# A nanobody against ribosome-binding factor A

The surface covered by this nanobody had two parts: an acidic loop with phenylalanines among its carboxylates, and a helical face mixing hydrophobic and basic side chains. The target was ribosome-binding factor A from an unclassified member of the Parcubacteria group. All structures and binding outcomes here came from computational prediction, and none was measured in an experiment.

Target sequence: MKHRIDKINELIKRELGTIIERDFDFEGAMVTVLDAQTTKDLARATVVIAVYPFRKAEGVLTLLQARGRYLKGMVNKKINIRTFPDLVFKIDRGSANAERIDKLLDETMRPSRPA

Starting nanobody: DVQLVESGGGVVQPGGSLRLSCVASGYSLISYDLGWYRQAPGKEREKVAHISVNGSTSYADSAKGRFTISRDESKNTVYLQMNSLRPEDTAAYYCRATNVVSGRDYWGQGTLVTVSS

A model of the two together, with the target as the first chain:
């Protein structure tokens, strides 16, 4: 038997990913919902997102957080629970590490790049 | 890419009111900071009002207390309510949308406001 919180987390992750891709225009950034973790009292759900390229992560985070009420309402139209958690967004630090490693590899592997 | 169309301009007497609308298509305005600008003949385009994605507003000194910017995401529209209009408010009014992530600007083609007797 699945726990209610686990089911809510899965629904938030799925529906939020769809709504963000549909309704938001990130112009040159890819945004992926990696995880959602809801508190047992349903007060808050922490949503971890990946942003590529990482330099756009702060703009994406600012935008998503500013639209938290919109996103909460849109996701709850699909899930339809009486007490839907407030959404808090966080950037996945793994995507920053991967991009930094790629950048270092690109700089060392290019034959030359004139000024 | 968002496309913007202004409407609501016209001729009014001093002291009158107008409400400008700017309807977006292509994408939702949810990702955009929005503004109204104006340009009178022979003058530079100047900011009139601005509203950010978080709802914060700002106004040019010439507009404070008389003009109100608002946004309605359900109608994909930004508004400028203009009250107590003066002849110096005569200008072409332009809607501006700036993507919060990229910083890219989009402009409407403008709507003319004429304030005269």
């Amino acid at each position: 038997m699945k726990h209610r919180i686990d089911k809510i987390n899965e629904l938030i992750k799925r529906e939020l990913g769809t709504i963000i891709e549909r309704d938001f225009d990130f112009e040159g950034a890819m945004v992926t919902v990696l995880d959602a973790q809801t508190t047992k009292d349903l007060a808050r759900a922490t949503v971890v997102i990946a942003v590529y390229p990482f330099r756009k992560a702060e703009g994406v985070l600012t935008l998503l957080q500013a639209r938290g009420r919109y996103l909460k309402g849109m996701v709850n139209k699909k899930i339809n629970i009486r007490t839907f958690p407030d959404l808090v967004f966080k950037i996945d630090r793994g995507s920053a590490n991967a991009e930094r490693i790629d950048k270092l590899l690109d700089e060392t592997m290019r034959p030359s790049r004139p000024a | 890419d968002v496309q913007l169309v202004e409407s609501g301009g016209g001729v009014v007497q001093p002291g009158g009111s107008l409400r400008l609308s700017c309807v977006a298509s292509g994408y939702s305005l949810i990702s955009y900071d929005l503004g109204w600008y104006r340009q009178a003949p022979g003058k530079e385009r100047e900011k009139v009002a601005h509203i950010s994605v978080n709802g914060s507003t700002s106004y040019a000194d010439s507009a404070k207390g008389r003009f109100t910017i608002s946004r309605d995401e359900s109608k994909n529209t930004v508004y400028l309510q203009m009250n107590s209009l003066r002849p110096e408010d005569t200008a072409a009014y332009y809607c501006r949308a700036t993507n919060v992530v990229s910083g890219r600007d989009y402009w409407g083609q403008g709507t003319l406001v004429t304030v005269s007797s």

Numbering runs sequentially along each chain and follows no antibody scheme. At the start, the binder's S31, Y32, N99, S102 and Y106 hydrogen-bonded to the target's D25 and E27, and its Y27 lay against D25. Binder I30, V53 and V101 packed on the helical face and the loop's phenylalanines, while framework E73 formed a salt bridge with target R67.

Each trial made one swap in the reference, meaning the best design up to that point.

## Trial 1: S31N

Once S31N was made, the binder was predicted to grip the target far more loosely than the reference did. In CDR1, serine had packed on target D25 and hydrogen-bonded to its backbone. Asparagine kept both contacts and added target F24, but binder Y32 lost its hydrogen bond to target E27. The larger side chain may have disturbed its neighbour.

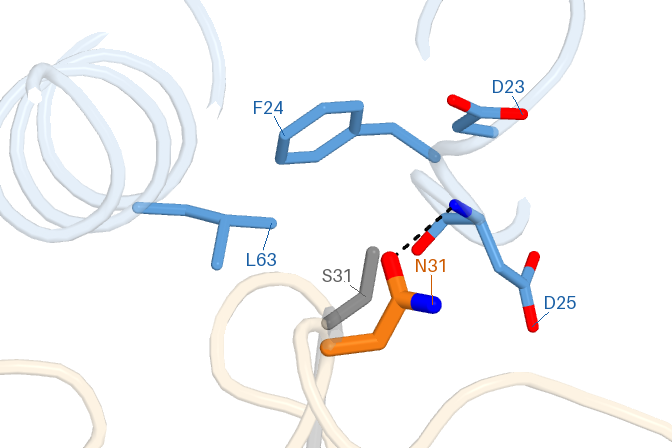
S31N beside target D23, F24, D25 and L63, with the old side chain gray, the new one orange and target residues blue. These views use one predicted model apiece and draw its polar contacts as dashes; only those that persist from model to model count as bonds in the text.

## Trial 2: R104K

R104K seemed not to matter for predicted binding. Arginine and lysine at this CDR3 position both only grazed target E27. The swap preserved a positive charge at the edge of the interface, and the reference stayed.

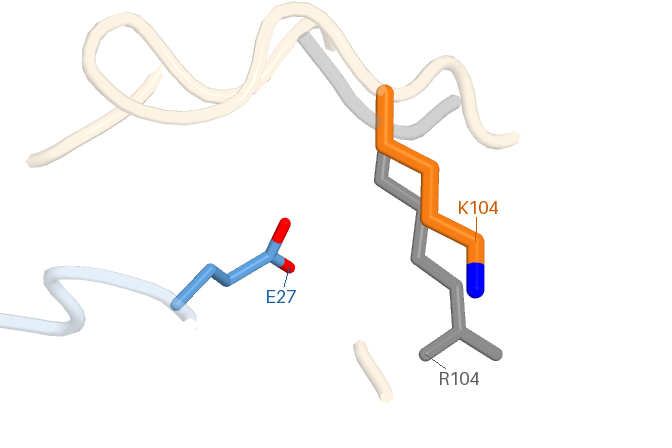
R104K with target E27.

## Trial 3: I30R

Set against the reference, the I30R variant was about equal in modelled binding and was not adopted. Isoleucine in CDR1 had packed on target F24, R67 and Y70. Arginine kept only the Y70 packing and the hydrogen bond from the binder's backbone to R67. Its long aliphatic stem may have partly stood in for isoleucine.

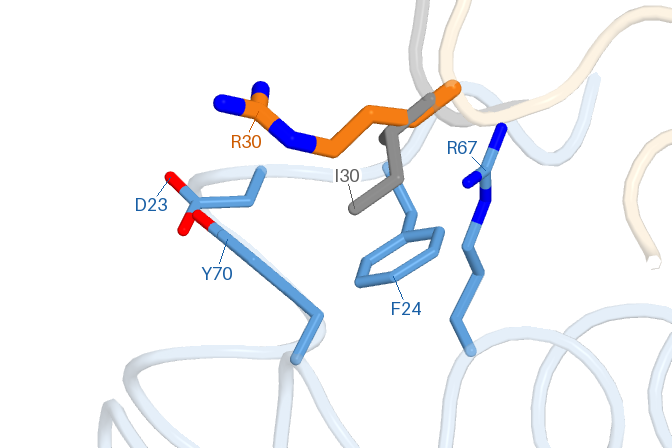
I30R among target D23, F24, R67 and Y70.

## Trial 4: V53F

V53F was likely to be highly detrimental to binding. Valine in CDR2 had rested on target L63 and A66, whereas with phenylalanine the binder could not be placed reliably. The ring was probably too large to sit so close to the helix.

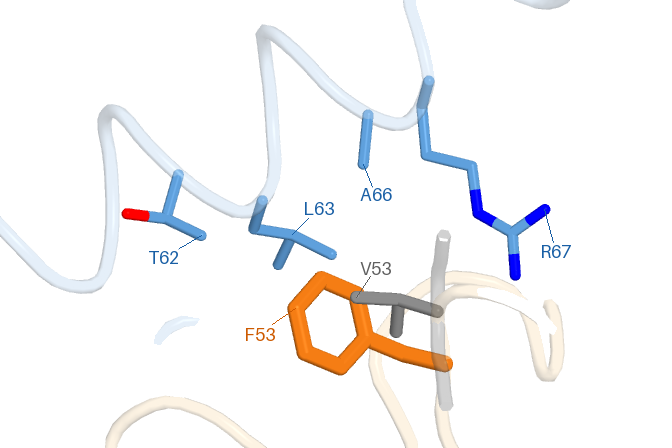
V53F near target T62, L63, A66 and R67.

## Trial 5: S31W

The prediction for S31W was a severe impairment. Serine had fitted against target D25 and bonded to its backbone, but tryptophan yielded no trustworthy complex. A bulky indole presumably found no room there.

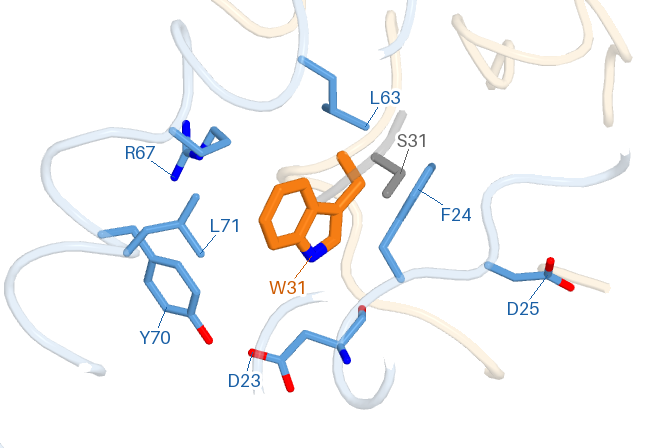
S31W with target D23, F24, D25, L63, R67, Y70 and L71.

## Trial 6: S102I

With S102I in place, the expected grip was far looser than that of the reference. This CDR3 serine had packed on target E27 and hydrogen-bonded to it, and the variant had no dependable binding position. Isoleucine has no hydroxyl to offer a carboxylate and adds bulk, either of which could have contributed.

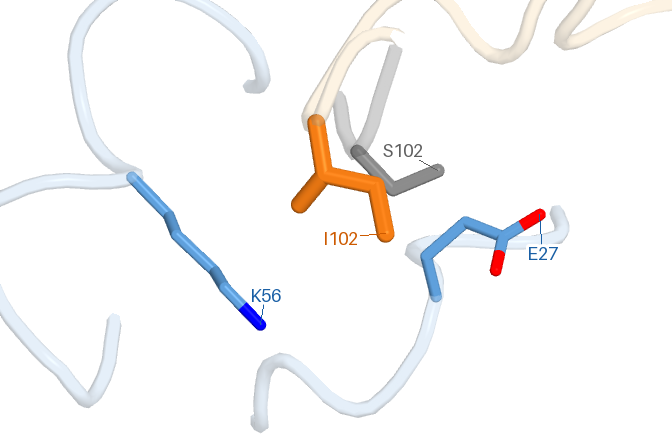
S102I beside target E27 and K56.

## Trial 7: V101I

V101I appeared to hurt predicted binding. Valine in CDR3 had packed on target F26, K56 and V60. Isoleucine kept F26 and V60 but exchanged K56 for G59 and L63, while binder Y106 stopped packing on target E27. One extra carbon may have been enough to shift the loop.

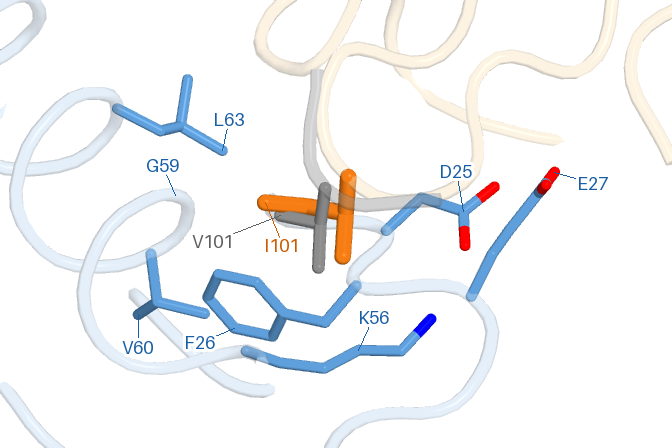
V101I among target D25, F26, E27, K56, G59, V60 and L63.

## Trial 8: S28N

Compared with the reference, the S28N variant was superior in computed binding, and it became the new reference. Both serine and asparagine at this CDR1 position merely brushed target D23, so the contacts did not explain the gain.

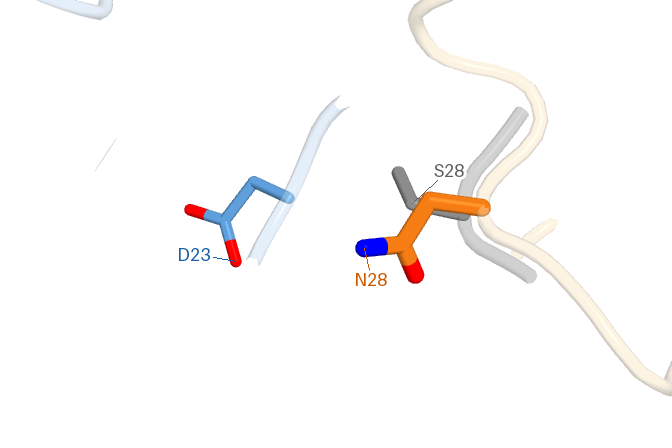
S28N with target D23.

## Trial 9: V101Y

V101Y was expected to be very damaging to binding. Where valine had nestled among target F26, K56 and V60, tyrosine left the complex without a credible arrangement. Together with the isoleucine result, this suggested a hydrophobic niche with little room beyond valine.

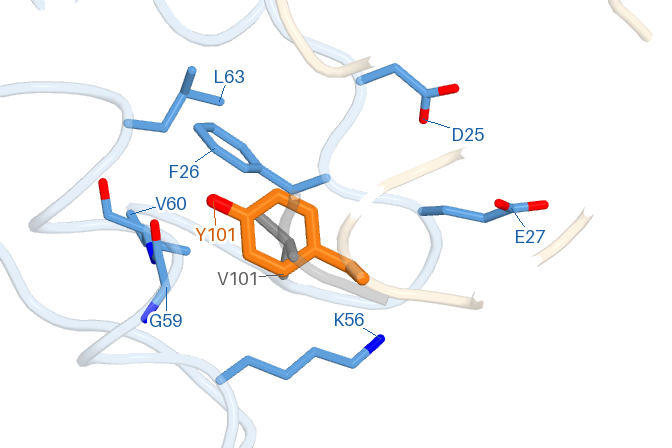
V101Y with target D25, F26, E27, K56, G59, V60 and L63.

## Trial 10: V53Y

For V53Y, the forecast was a large loss of binding. Tyrosine kept valine's packing on target L63 and A66, reached T62 and gained a hydrogen bond from its backbone to target R67. Extra contacts therefore did not guarantee a better design. Both aromatic swaps here fared badly, which pointed to a size limit.

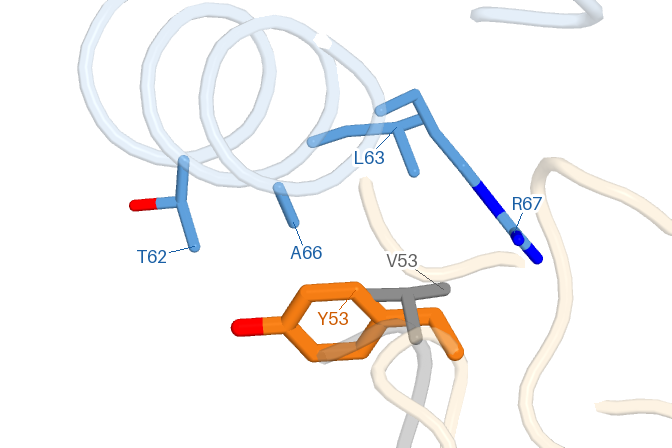
V53Y against target T62, L63, A66 and R67.

## Trial 11: S31A

Once S31A was made, the modelled hold on the target was looser than the reference's. Alanine lost serine's hydrogen bond and packing at target D25 and rested on target L63 instead. Since alanine is serine without its hydroxyl, that group probably mattered.

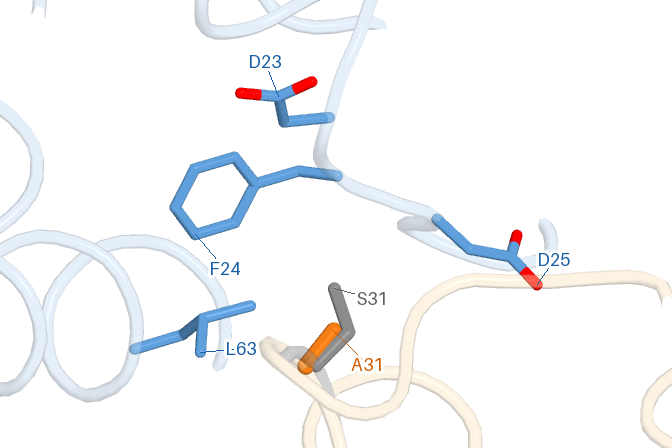
S31A near target D23, F24, D25 and L63.

## Trial 12: N54S

N54S seemed to leave predicted binding about the same and was not kept. Asparagine in CDR2 had scarcely reached target A66, and serine did likewise. This marginal position apparently accepted either small polar residue.

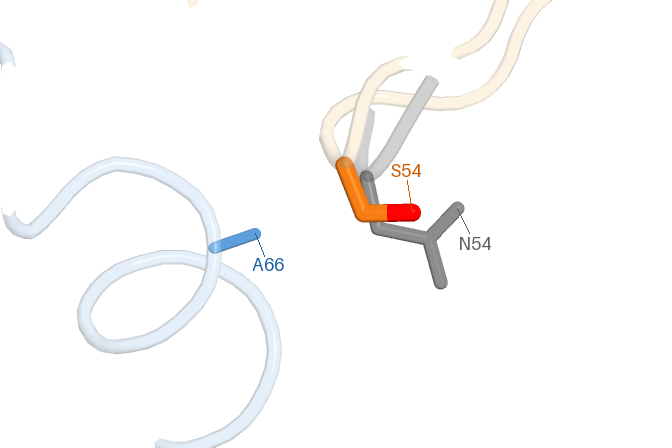
N54S with target A66.

## Trial 13: I30T

Against the reference, the I30T variant was inferior in predicted binding. Threonine kept the packing on target F24 and the bond from its backbone to R67, but no longer packed on R67 or Y70. Isoleucine and arginine had both reached Y70, so the shorter threonine may have suffered from missing that ring.

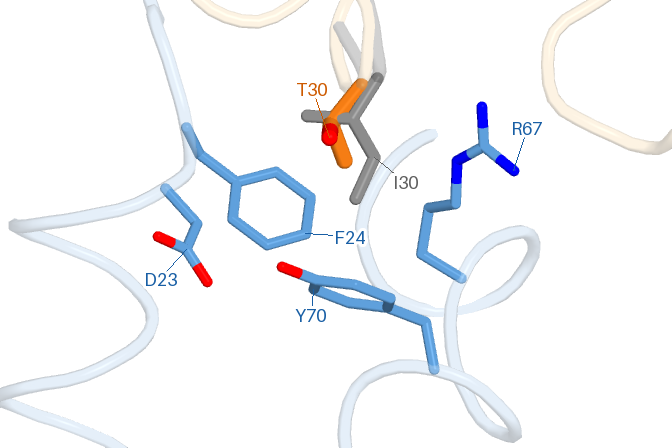
I30T among target D23, F24, R67 and Y70.

## Trial 14: S31R

S31R was likely to be strongly detrimental to binding. Serine's close contact with target D25 gave way to a complex that could not be modelled with confidence. A positive charge might seem suited to an acidic loop, but serine had bonded to the backbone there, and arginine was probably too long for the space.

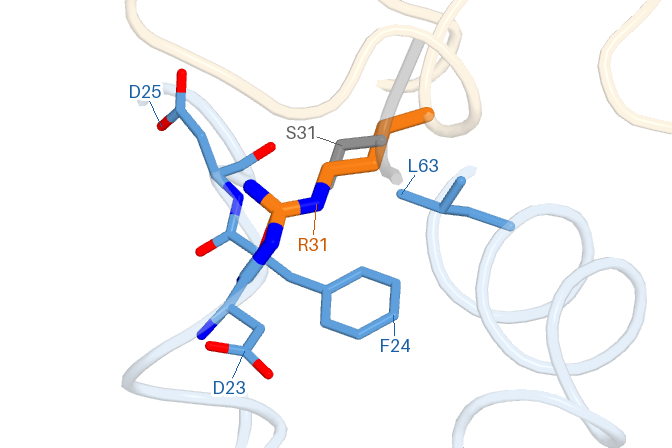
S31R beside target D23, F24, D25 and L63.

## Trial 15: Y106N

Y106N amounted to a probable impairment of binding. The CDR3 tyrosine had packed on target E27 and hydrogen-bonded to it, while asparagine made no lasting contact. Elsewhere, binder Y27 came off target D25 and binder S31 gained packing on target L63. Although polar, asparagine was apparently too short to reach the glutamate.

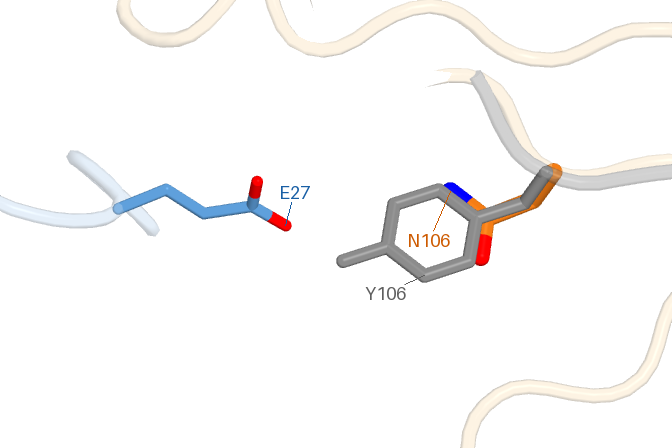
Y106N with target E27.

## Trial 16: S31G

With S31G, the binder was predicted to hold the target much more loosely than the reference did. Glycine gave up serine's contacts with target D25 and only skimmed target L63, on which binder V100 now packed. Small size alone was not enough. Across the swaps here, serine seemed to be the only residue both compact and able to form the side-chain hydrogen bond.

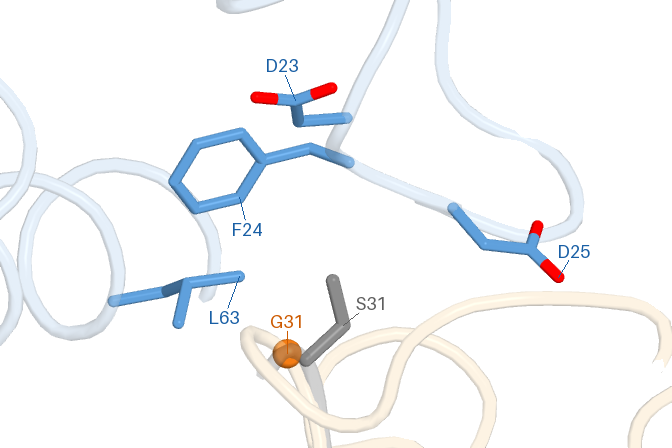
S31G near target D23, F24, D25 and L63.

## Trial 17: V100F

V100F seemed to help predicted binding and joined S28N in the reference. Valine in CDR3 had hardly touched target G59 and L63, whereas phenylalanine packed on G59, T62 and L63. Glycine has no side chain and leaves an open patch on a helix, which a flat ring could plausibly cover. Unlike its neighbour at 101, this position evidently had space to fill.

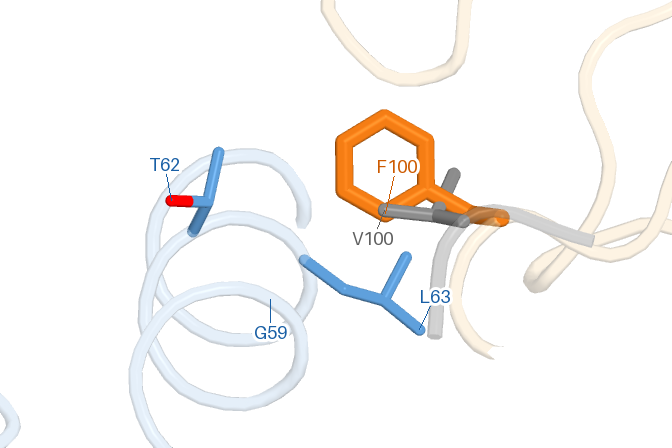
V100F against target G59, T62 and L63.

## Trial 18: Y27G

Set beside the reference, the Y27G variant was superior in modelled binding, and it was carried forward. The binder's CDR1 tyrosine had by now no stable contact with the target, and glycine only brushed target D25. However, the backbone of binder N28 gained a hydrogen bond to D25, and binder Y32 regained its packing there. Removing the ring, or adding flexibility, may have let CDR1 settle against the acidic loop.

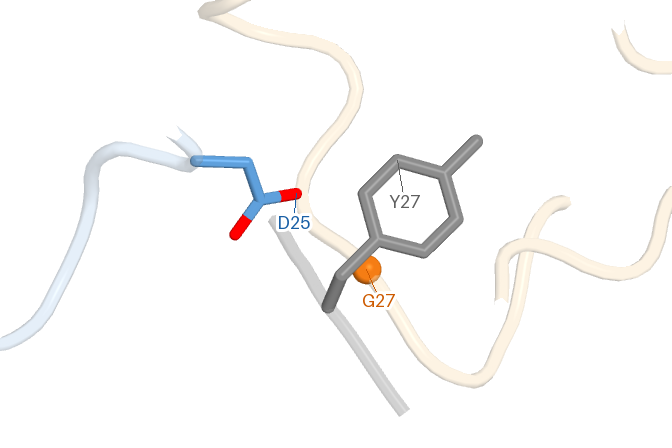
Y27G with target D25.

## Trial 19: F100L

F100L was expected to be detrimental to binding, and the reference stayed. Leucine still packed on target T62 and L63 but lost G59. Binder N28 gained a hydrogen bond to the backbone of target D23, which did not offset the loss. The result supported the inference that the ring's coverage of G59 was useful.

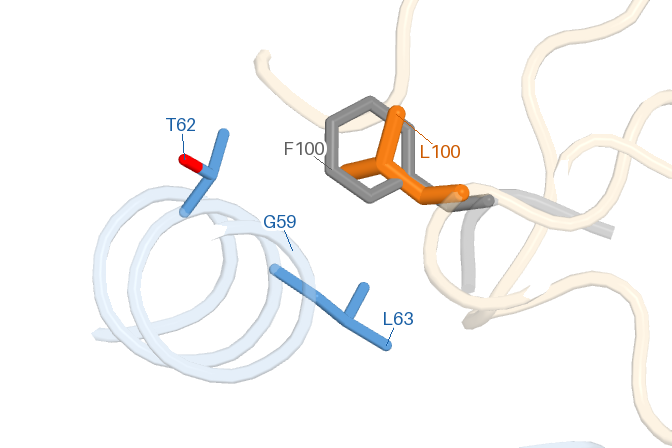
F100L beside target G59, T62 and L63.

## The resulting design

The best design overall was Y27G+S28N+V100F. Its predicted binding was far better than that of the starting nanobody, and its interface was modelled with confidence.

Final nanobody: DVQLVESGGGVVQPGGSLRLSCVASGGNLISYDLGWYRQAPGKEREKVAHISVNGSTSYADSAKGRFTISRDESKNTVYLQMNSLRPEDTAAYYCRATNFVSGRDYWGQGTLVTVSS

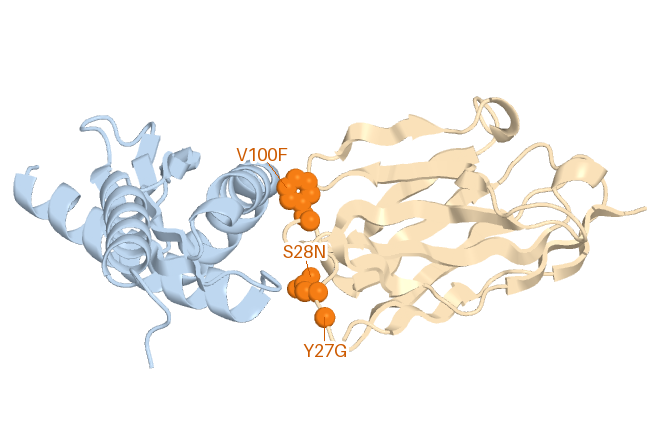
The whole final complex, with the target pale blue, the binder pale orange and the side chains that differ from the start as orange spheres.

## What this target wants from a binder

At the acidic loop, the predictions favored hydrogen-bonding side chains of the right reach. Binder S31, Y32 and N99 engaged target D25, while Y32, S102 and Y106 bonded to target E27. Serine beat every replacement tried at 31 and 102, and tyrosine beat asparagine at 106. Nearby, glycine at 27 and asparagine at 28 were preferred, possibly through their effect on the shape of CDR1.

On the helical face, the predictions favored hydrophobic side chains sized to each site: valine at 53 against target L63 and A66, valine at 101 against F26, K56 and V60, and phenylalanine at 100 across G59, T62 and L63. Position 30 appeared to need enough length to reach target Y70. Binder N99, Y32 and the salt-bridging E73 were never varied, so their importance remained untested, while 54 and 104 tolerated conservative swaps.

The changes to avoid, according to the predictions, were added bulk at 31, 53 and 101, loss of the hydroxyl at 31 or 102, and smaller side chains at 30, 100 and 106.